# Fitting a nanobody to an exposed hydrophobic sheet

A protein face that mixes greasy side chains with charged ones poses a double problem: a binder must cover the nonpolar surface closely without stranding a charge away from water. The target here, a secretion system C-terminal sorting domain-containing protein from Flavipsychrobacter stenotrophus (possibly one domain of it), offered such a face on its strands and neighbouring loops.

Target sequence: MNDVTIIPNPAHNIISVQVTNSNTNGTVELINTIGQLVGKQAISSGTTSMDISALPTGLYIAVVHVNGAMVVKKVQKL

Starting nanobody: EVQLVESGGGLVQAGGSLGLSCSASGLISRFIFMGWYRQAPGKQREFVARINRLGDTQYADTVKGRFTISRDNAKNTVYLQMNSLKPEDTAVYYCSSLDNLFGLYWGQGTLVTVSS

Predicted starting complex, target first:
């Protein structure tokens, strides 16, 4: 089971992307609502942090690839 | 409800080429992206390629330079051109999409077999 948590949400500057299985490698891609990639990070040991301080205020989608699954989460940038 | 239908799978020899297509039907709003995943027997499903509404593409490292994703906006269809195929490309290929209501959809899959 690969539950994904993104905190804080809403966020000002930094989000933490956490996968329930902490030994999991993967990727997180942050995209805007028209599908443009605005950030990409590797996930090691089930977690990673992304600096989003430069992104405009708005809604974003985190696409997380882990253990052969794709999980999408909404991220509200303040 | 969105339905995704893949076609083009089949048997091909190593070094050969094969084209897949995926048509979207049903209640269709604007897609954020459409793409392809694959699952080999006994393996986890893995990302292959993705294209957004602007035509920006992303590829798995294992397929870069060999596979090309493209989209026909008029037909709501995405294509995957697979060149220089290898036996390790053998898998069921799944179409996926994320719509602007954040609905994630999957097709039923099409089998690609690459023989040596």
């Amino acid at each position: 089971m690969n539950d994904v948590t993104i905190i804080p949400n809403p966020a000002h500057n930094i989000i933490s992307v956490q996968v329930t299985n902490s030994n999991t490698n993967g990727t997180v891609e942050l995209i805007n609502t028209i599908g443009q990639l605005v950030g990409k990070q590797a996930i090691s040991s089930g977690t990673t942090s992304m600096d989003i301080s430069a992104l405009p205020t708005g809604l974003y989608i985190a696409v997380v690839h882990v253990n052969g699954a794709m999980v999408v989460k909404k991220v509200q940038k303040l | 409800e969105v339905q995704l239908v893949e076609s083009g799978g089949g048997l091909v020899q190593a070094g050969g080429s094969l084209g897949l297509s995926c048509s979207a039907s049903g209640l269709i709003s604007r897609f954020i992206f459409m793409g392809w995943y694959r699952q080999a027997p006994g393996k986890q499903r893995e990302f292959v390629a993705r294209i957004n509404r602007l035509g920006d593409t992303q590829y798995a490292d294992t397929v870069k330079g060999r596979f090309t994703i493209s989209r026909d906006n008029a037909k709501n269809t995405v294509y995957l051109q697979m060149n220089s195929l290898k036996p390790e490309d053998t898998a069921v290929y799944y179409c996926s999409s994320l719509d602007n209501l954040f609905g994630l959809y999957w097709g039923q899959g099409t089998l690609v077999t690459v023989s040596s």

All structures and outcomes here were computed, and no affinity was measured. Residues are numbered sequentially along each chain, without an antibody numbering scheme.

In the starting model, the binder's CDR1 and CDR3 loops lay on the target's strands, CDR2 met target Glu29 and the loop from Ile34 to Leu37, and framework residues covered target His65 and Met70. In each round, a script edited the best binder so far, called the parent sequence.

## Round 1: L54V and L104P

Binder Leu54, in CDR2, rested against target Ile34 and Gln36, and Leu104, in CDR3, against target Met70. Under these edits, predicted affinity held about steady, and the parent sequence was kept.

Pro104 still covered Met70, while Val54 only grazed Ile34, and binder Phe102 lost contact with target Ile61 and Lys74. Smaller nonpolar residues seemed tolerable, though the contacts did not explain why the lost packing cost so little.

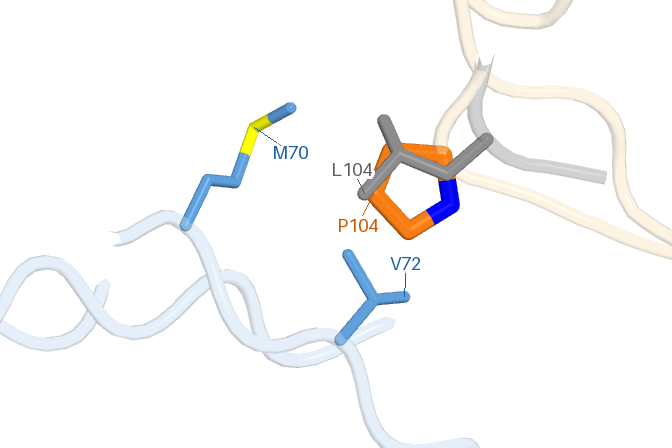
L104P is shown beside target Met70 and Val72, with the old side chain gray, the new one orange and target residues blue. In every panel, a dashed line is a polar contact in that particular model; a bond that most other predictions lack is treated as absent in the text.

## Round 2: N52D and R53L

In CDR2, Asn52 hydrogen-bonded to the backbone of target Gly35, and Arg53 brushed target Ile34. Carrying these edits, the binder was predicted to be severely impaired relative to the parent sequence, which stayed.

The complex could not be modelled reliably. Aspartate lacks asparagine's side-chain hydrogen-bond donor and adds a negative charge, a plausible cause, although losing the arginine may also have mattered.

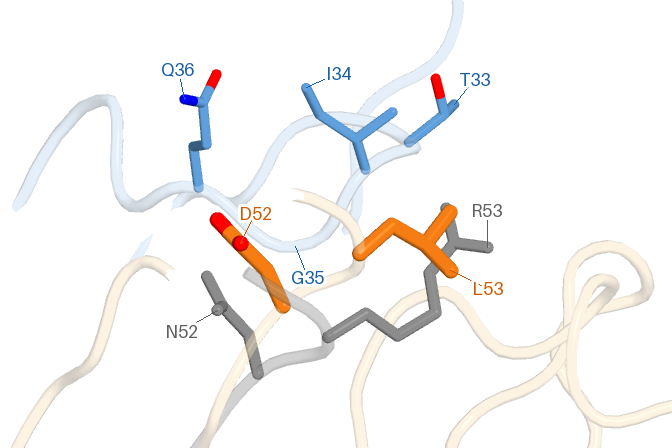
N52D and R53L are shown beside target Thr33, Ile34, Gly35 and Gln36.

## Round 3: F33L and N52R

Phe33, in CDR1, lay on target Ile31 and Val63, while binder Asn52 fitted against target Gly35. The edits rendered the binder far less sticky in the prediction and were dropped.

No dependable binding geometry emerged. Arginine may have been too long for a close approach to the backbone, and leucine may have covered less than the ring had.

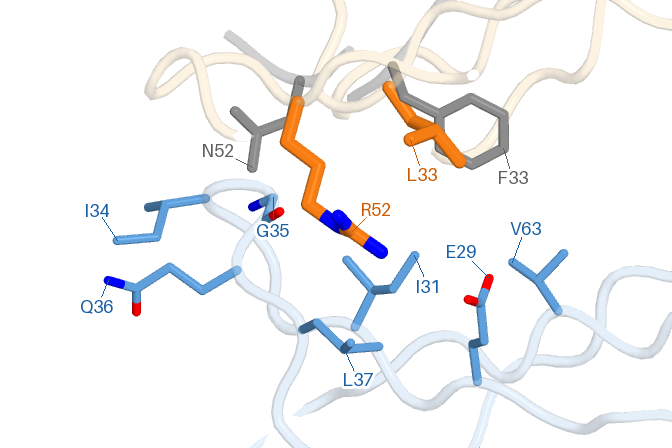
N52R and F33L are shown near target Glu29, Ile31, Gly35 and Val63.

## Round 4: I32Y, R50W, N52A and L98M

Ile32, in CDR1, skimmed target residues Ile31 to Gly35 and Ile61. In CDR2, Arg50 formed a salt bridge with target Glu29 and Asn52 bonded to target Gly35; in CDR3, Leu98 covered target Val72. Under these edits, predicted affinity fell sharply, and none was kept.

The binder's placement became uncertain. Removing both the salt bridge and the hydrogen bond probably hurt, but no single edit could be blamed.

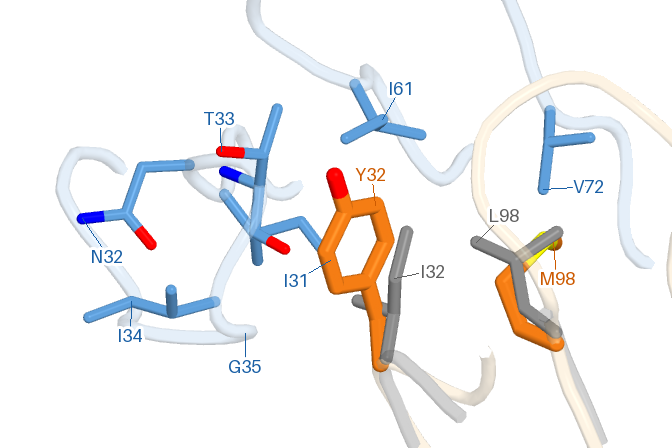
I32Y and L98M are laid onto the parent sequence's pose, near target Ile31, Ile61 and Val72.

## Round 5: I32N, F33Q, S96Y and F102Y

Binder Ile32 and Phe33 sat by target Ile31. In CDR3, Ser96 just reached target Met70, and Phe102 pressed on target Leu59, Ile61 and Lys74. Carrying these edits, the binder was greatly impaired in predicted binding, and the parent sequence stood.

There was no trustworthy pose to inspect. Polar amides in CDR1 may have suited the greasy surface poorly, and either tyrosine could have caused crowding.

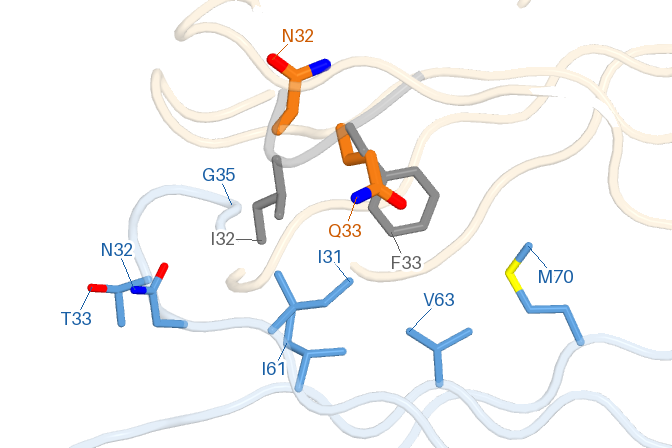
F33Q and I32N are shown near target Ile31, Ile61, Val63 and Met70.

## Round 6: I32W, F33Y and R53P

Binder Ile32 and Arg53 lightly touched target Ile34, while binder Phe33 covered target Ile31 and Val63. These edits made the modelled binder less sticky and were discarded.

New contacts could not be assigned. Tryptophan's bulk, a tyrosine hydroxyl facing nonpolar groups and proline's restriction of the CDR2 backbone were all possible costs.

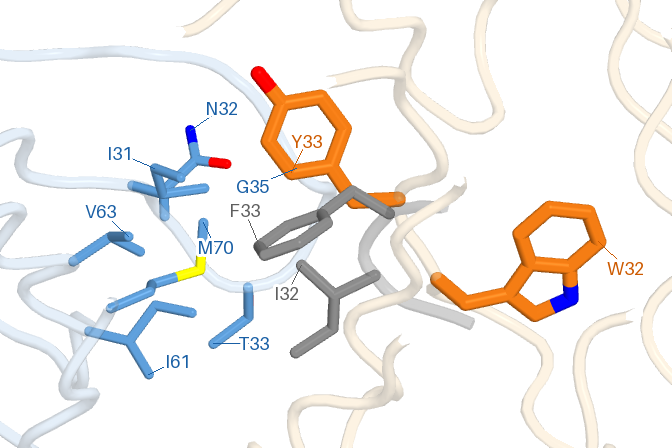
I32W and F33Y are shown near target Ile31, Thr33, Ile61 and Val63.

## Round 7: N52M, L98A and F102Y

Binder Asn52 bonded to target Gly35, while Leu98 and Phe102 in CDR3 together covered target Leu59, Ile61, Val72 and Lys74. Under these edits, computed affinity went down, leaving the parent sequence in place.

The predicted arrangement was unreliable. Methionine could not replace the amide's hydrogen bond, and alanine probably fell short of Val72; the tyrosine's share was unknown.

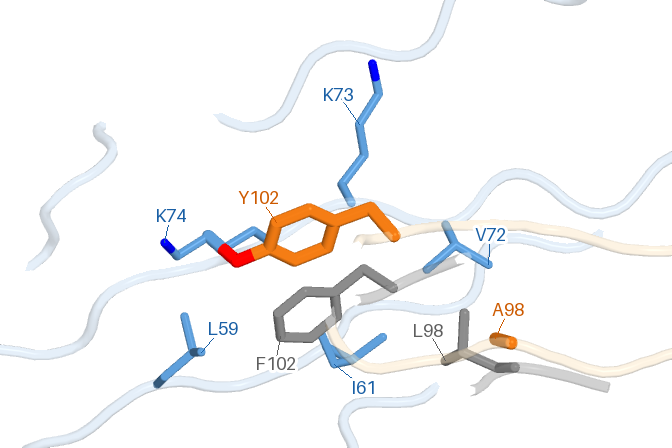
F102Y and L98A are shown beside target Leu59, Ile61, Val72 and Lys74.

## Round 8: L54F and D56N

In CDR2, Leu54 leaned on target Ile34 and Gln36, and Asp56 grazed that same glutamine. Carrying these edits, the binder was predicted to bind less well than the parent sequence and was set aside.

No convincing complex resulted. Since valine had been tolerated at position 54, the larger ring may have fitted badly, though the lost charge at 56 was another candidate.

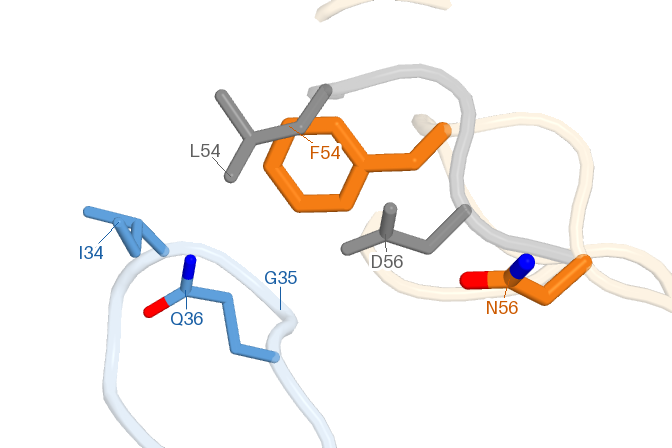
L54F and D56N are shown beside target Ile34, Gly35 and Gln36.

## Round 9: I32L, L54H and L104M

Binder Ile32 and Leu54 bordered the target loop around Ile34, and binder Leu104 lay on target Met70. The edits left the binder less sticky by prediction and were not retained.

Its docking was too uncertain to explain the decline. Histidine, like phenylalanine earlier, put a ring at position 54, but the two milder edits could also have contributed.

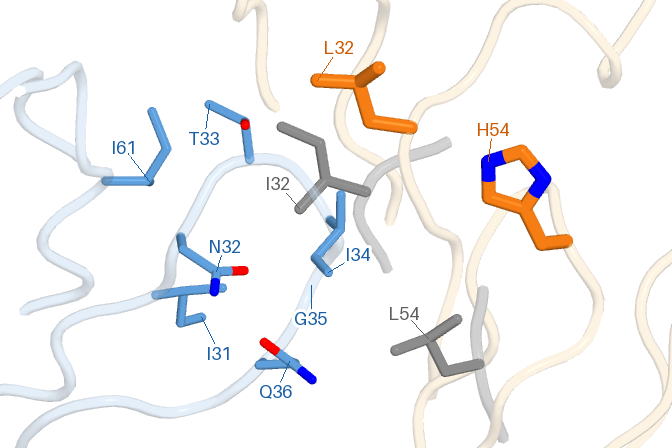
I32L and L54H are shown near target Ile31, Ile34, Gln36 and Ile61.

## Round 10: I32M and D56L

Binder Ile32 made only glancing contacts around the target loop, as binder Asp56 did with target Gln36. Under these edits, predicted affinity dropped, and the parent sequence remained.

No reliable pose was found, and such light contacts did not explain the loss. Branched Ile32 may have helped shape CDR1, or position 56 may have needed a polar group.

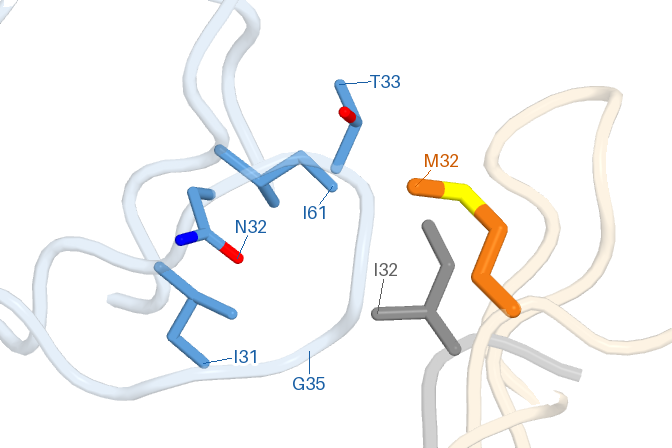
I32M is shown near target Ile31, Asn32, Thr33, Gly35 and Ile61.

## Round 11: S96A and L104R

In CDR3, Ser96 brushed target Met70, and Leu104 rested on it. Carrying these edits, the binder was improved in predicted binding and became the new parent sequence.

Arg104 lay across target Met70 and Val72 and hydrogen-bonded to the Met70 backbone. Ala96 made no lasting contact, and binder Tyr37 lost its packing against Met70. Arginine's long aliphatic stem may have helped by covering more of the strand, although the two edits were not tested separately.

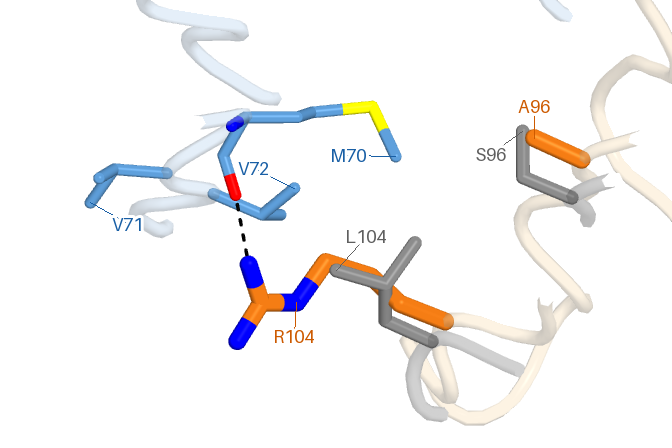
L104R and S96A are shown beside target Met70, Val71 and Val72.

## Round 12: F33W, R50L and L98D

Binder Phe33 now touched target Ile31 and Met70, Arg50 paired with target Glu29, and Leu98 covered target Val72. These edits rendered the modelled binder much less sticky and were rejected.

The complex was poorly defined. Leucine could not offset the charge of Glu29, and aspartate would have put a charge against Val72, both likely penalties whatever the tryptophan did.

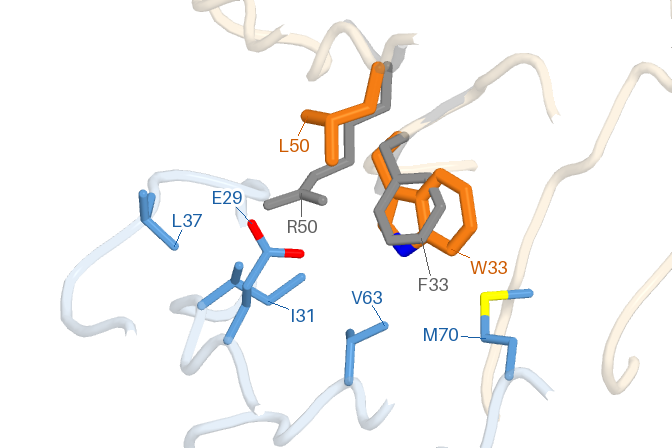
F33W and R50L are laid onto the parent sequence's pose, near target Glu29, Ile31, Val63 and Met70.

## Round 13: F33K, L54F, L98Y and F102W

Binder Phe33 met target Ile31 and Met70, Leu54 met target Ile34 and Gln36, and Leu98 and Phe102 spanned target Ile61, Val72 and Lys74. Under these edits, expected affinity fell steeply, and the parent sequence was unchanged.

The binder could not be placed with confidence. A lysine facing nonpolar surface, together with three enlarged side chains, plausibly spoiled the fit.

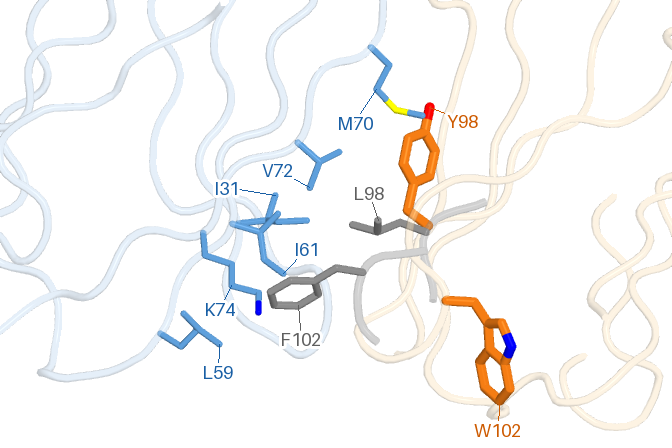
F102W and L98Y are laid onto the parent sequence's pose, near target Leu59, Ile61, Val72 and Lys74.

## Round 14: M34T, D56E, Q58N and R104I

Met34, in CDR1, had no stable target contact. In CDR2, Asp56 grazed target Gln36, and Gln58 grazed target Glu29 and Leu37. Binder Arg104 held target Met70 and Val72. Carrying these edits, the binder was predicted to bind better than the parent sequence and replaced it.

Ile104 kept both packing partners without the hydrogen bond, suggesting that nonpolar coverage mattered more there. Glu56 and Asn58 touched the target only lightly, and Thr34 made no steady contact. Binder Arg53 gained packing and a backbone-to-backbone hydrogen bond with target Ile34, while binder Phe47 left target His65. Credit belonged to the set as a whole.

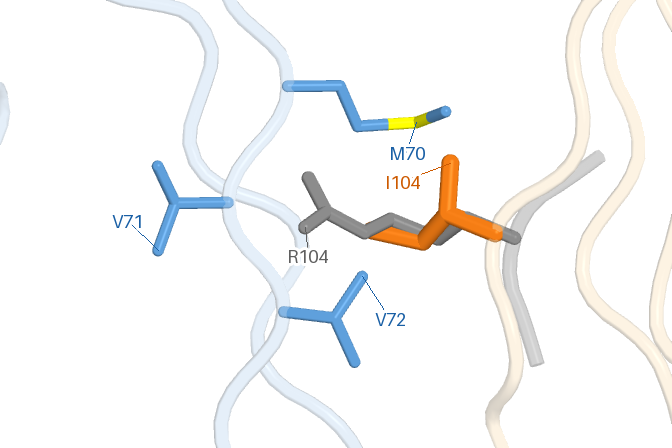
R104I is shown beside target Met70, Val71 and Val72.

## Round 15: N58R and F102W

Binder Asn58 skimmed target Leu37, and Phe102 covered target Leu59, Ile61 and Lys74. The edits made the binder less sticky in the computation and were not carried forward.

Trp102 kept the same partners. Arg58 gained a salt bridge with target Glu29 but came close to target Lys40. That repulsion may have outweighed the new pairing, or the larger ring may have fitted less comfortably.

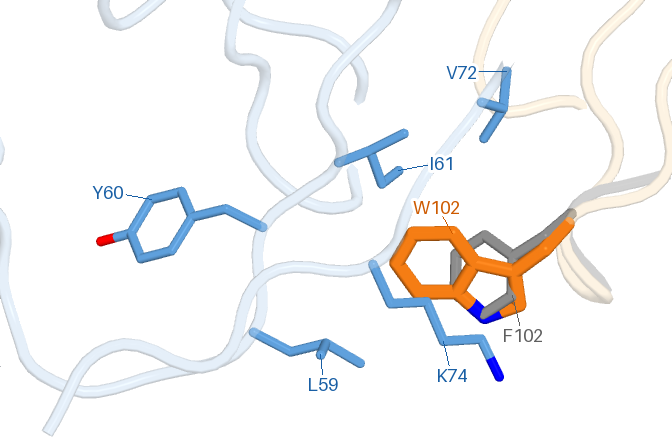
F102W is shown beside target Leu59, Ile61, Val72 and Lys74.

## Round 16: F31L, T57A and F102L

Phe31 in CDR1 and Thr57 in CDR2 had no persistent target contacts, while binder Phe102 lay on target Leu59, Ile61 and Lys74. Under these edits, predicted affinity went up, and all three were kept.

Leu102 traded target Leu59 for Val72 while retaining Ile61 and Lys74. Binder Phe47 regained target His65, and binder Arg53 lost its hold on target Ile34. Leucine may have nestled better against the strands, but Leu31 and Ala57, still without steady contacts, could have acted indirectly.

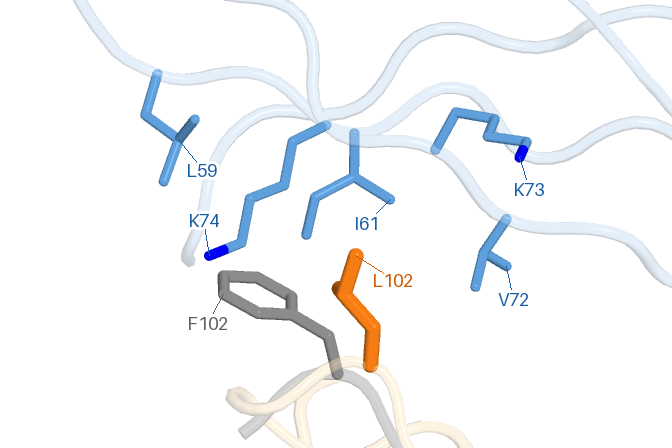
F102L is shown beside target Leu59, Ile61, Val72 and Lys74.

## What this target wants from a binder

The best design came from round 16 and was predicted to bind far better than the start, with a confidently modelled interface. It carried F31L, M34T, D56E, T57A, Q58N, S96A, F102L and L104I.

Final sequence: EVQLVESGGGLVQAGGSLGLSCSASGLISRLIFTGWYRQAPGKQREFVARINRLGEANYADTVKGRFTISRDNAKNTVYLQMNSLKPEDTAVYYCASLDNLLGIYWGQGTLVTVSS

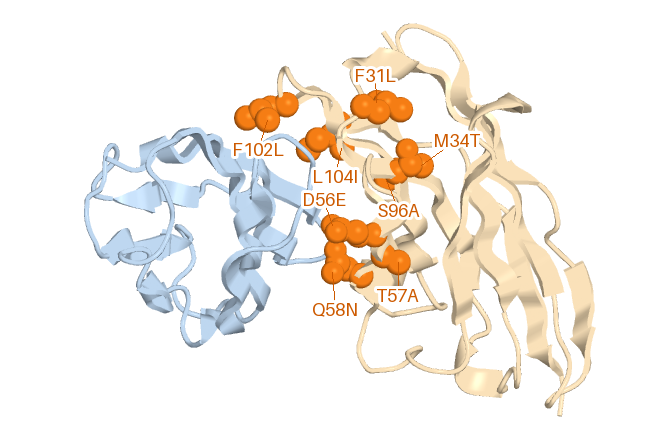
The whole final complex is shown with the target pale blue, the binder pale orange and side chains that differ from the start as orange spheres.

The predictions favored aliphatic CDR3 side chains, Leu98, Leu102 and Ile104, over the target patch of Ile61, Met70, Val72 and Lys74. Binder Phe33 covered target Ile31 and Met70, and the framework aromatics Tyr37, Phe47 and Trp106, never edited, extended the packing across target His65 and Met70.

In CDR2, they favored matched polar groups: Arg50 paired with target Glu29, Asn52 bonded to the backbone of target Gly35 and, in the final model, Glu56 bonded to target Gln36. A modest aliphatic residue suited binder position 54.

Every variant that replaced binder Ile32, Phe33, Arg50, Asn52 or Leu98 fared worse, as did those with a ring at 54, arginine at 58, or tyrosine or tryptophan at 102. Because edits always came in groups, these warnings remained inferences. Overall, the predictions favored keeping the polar anchors and refining the nonpolar fit without adding aromatic bulk.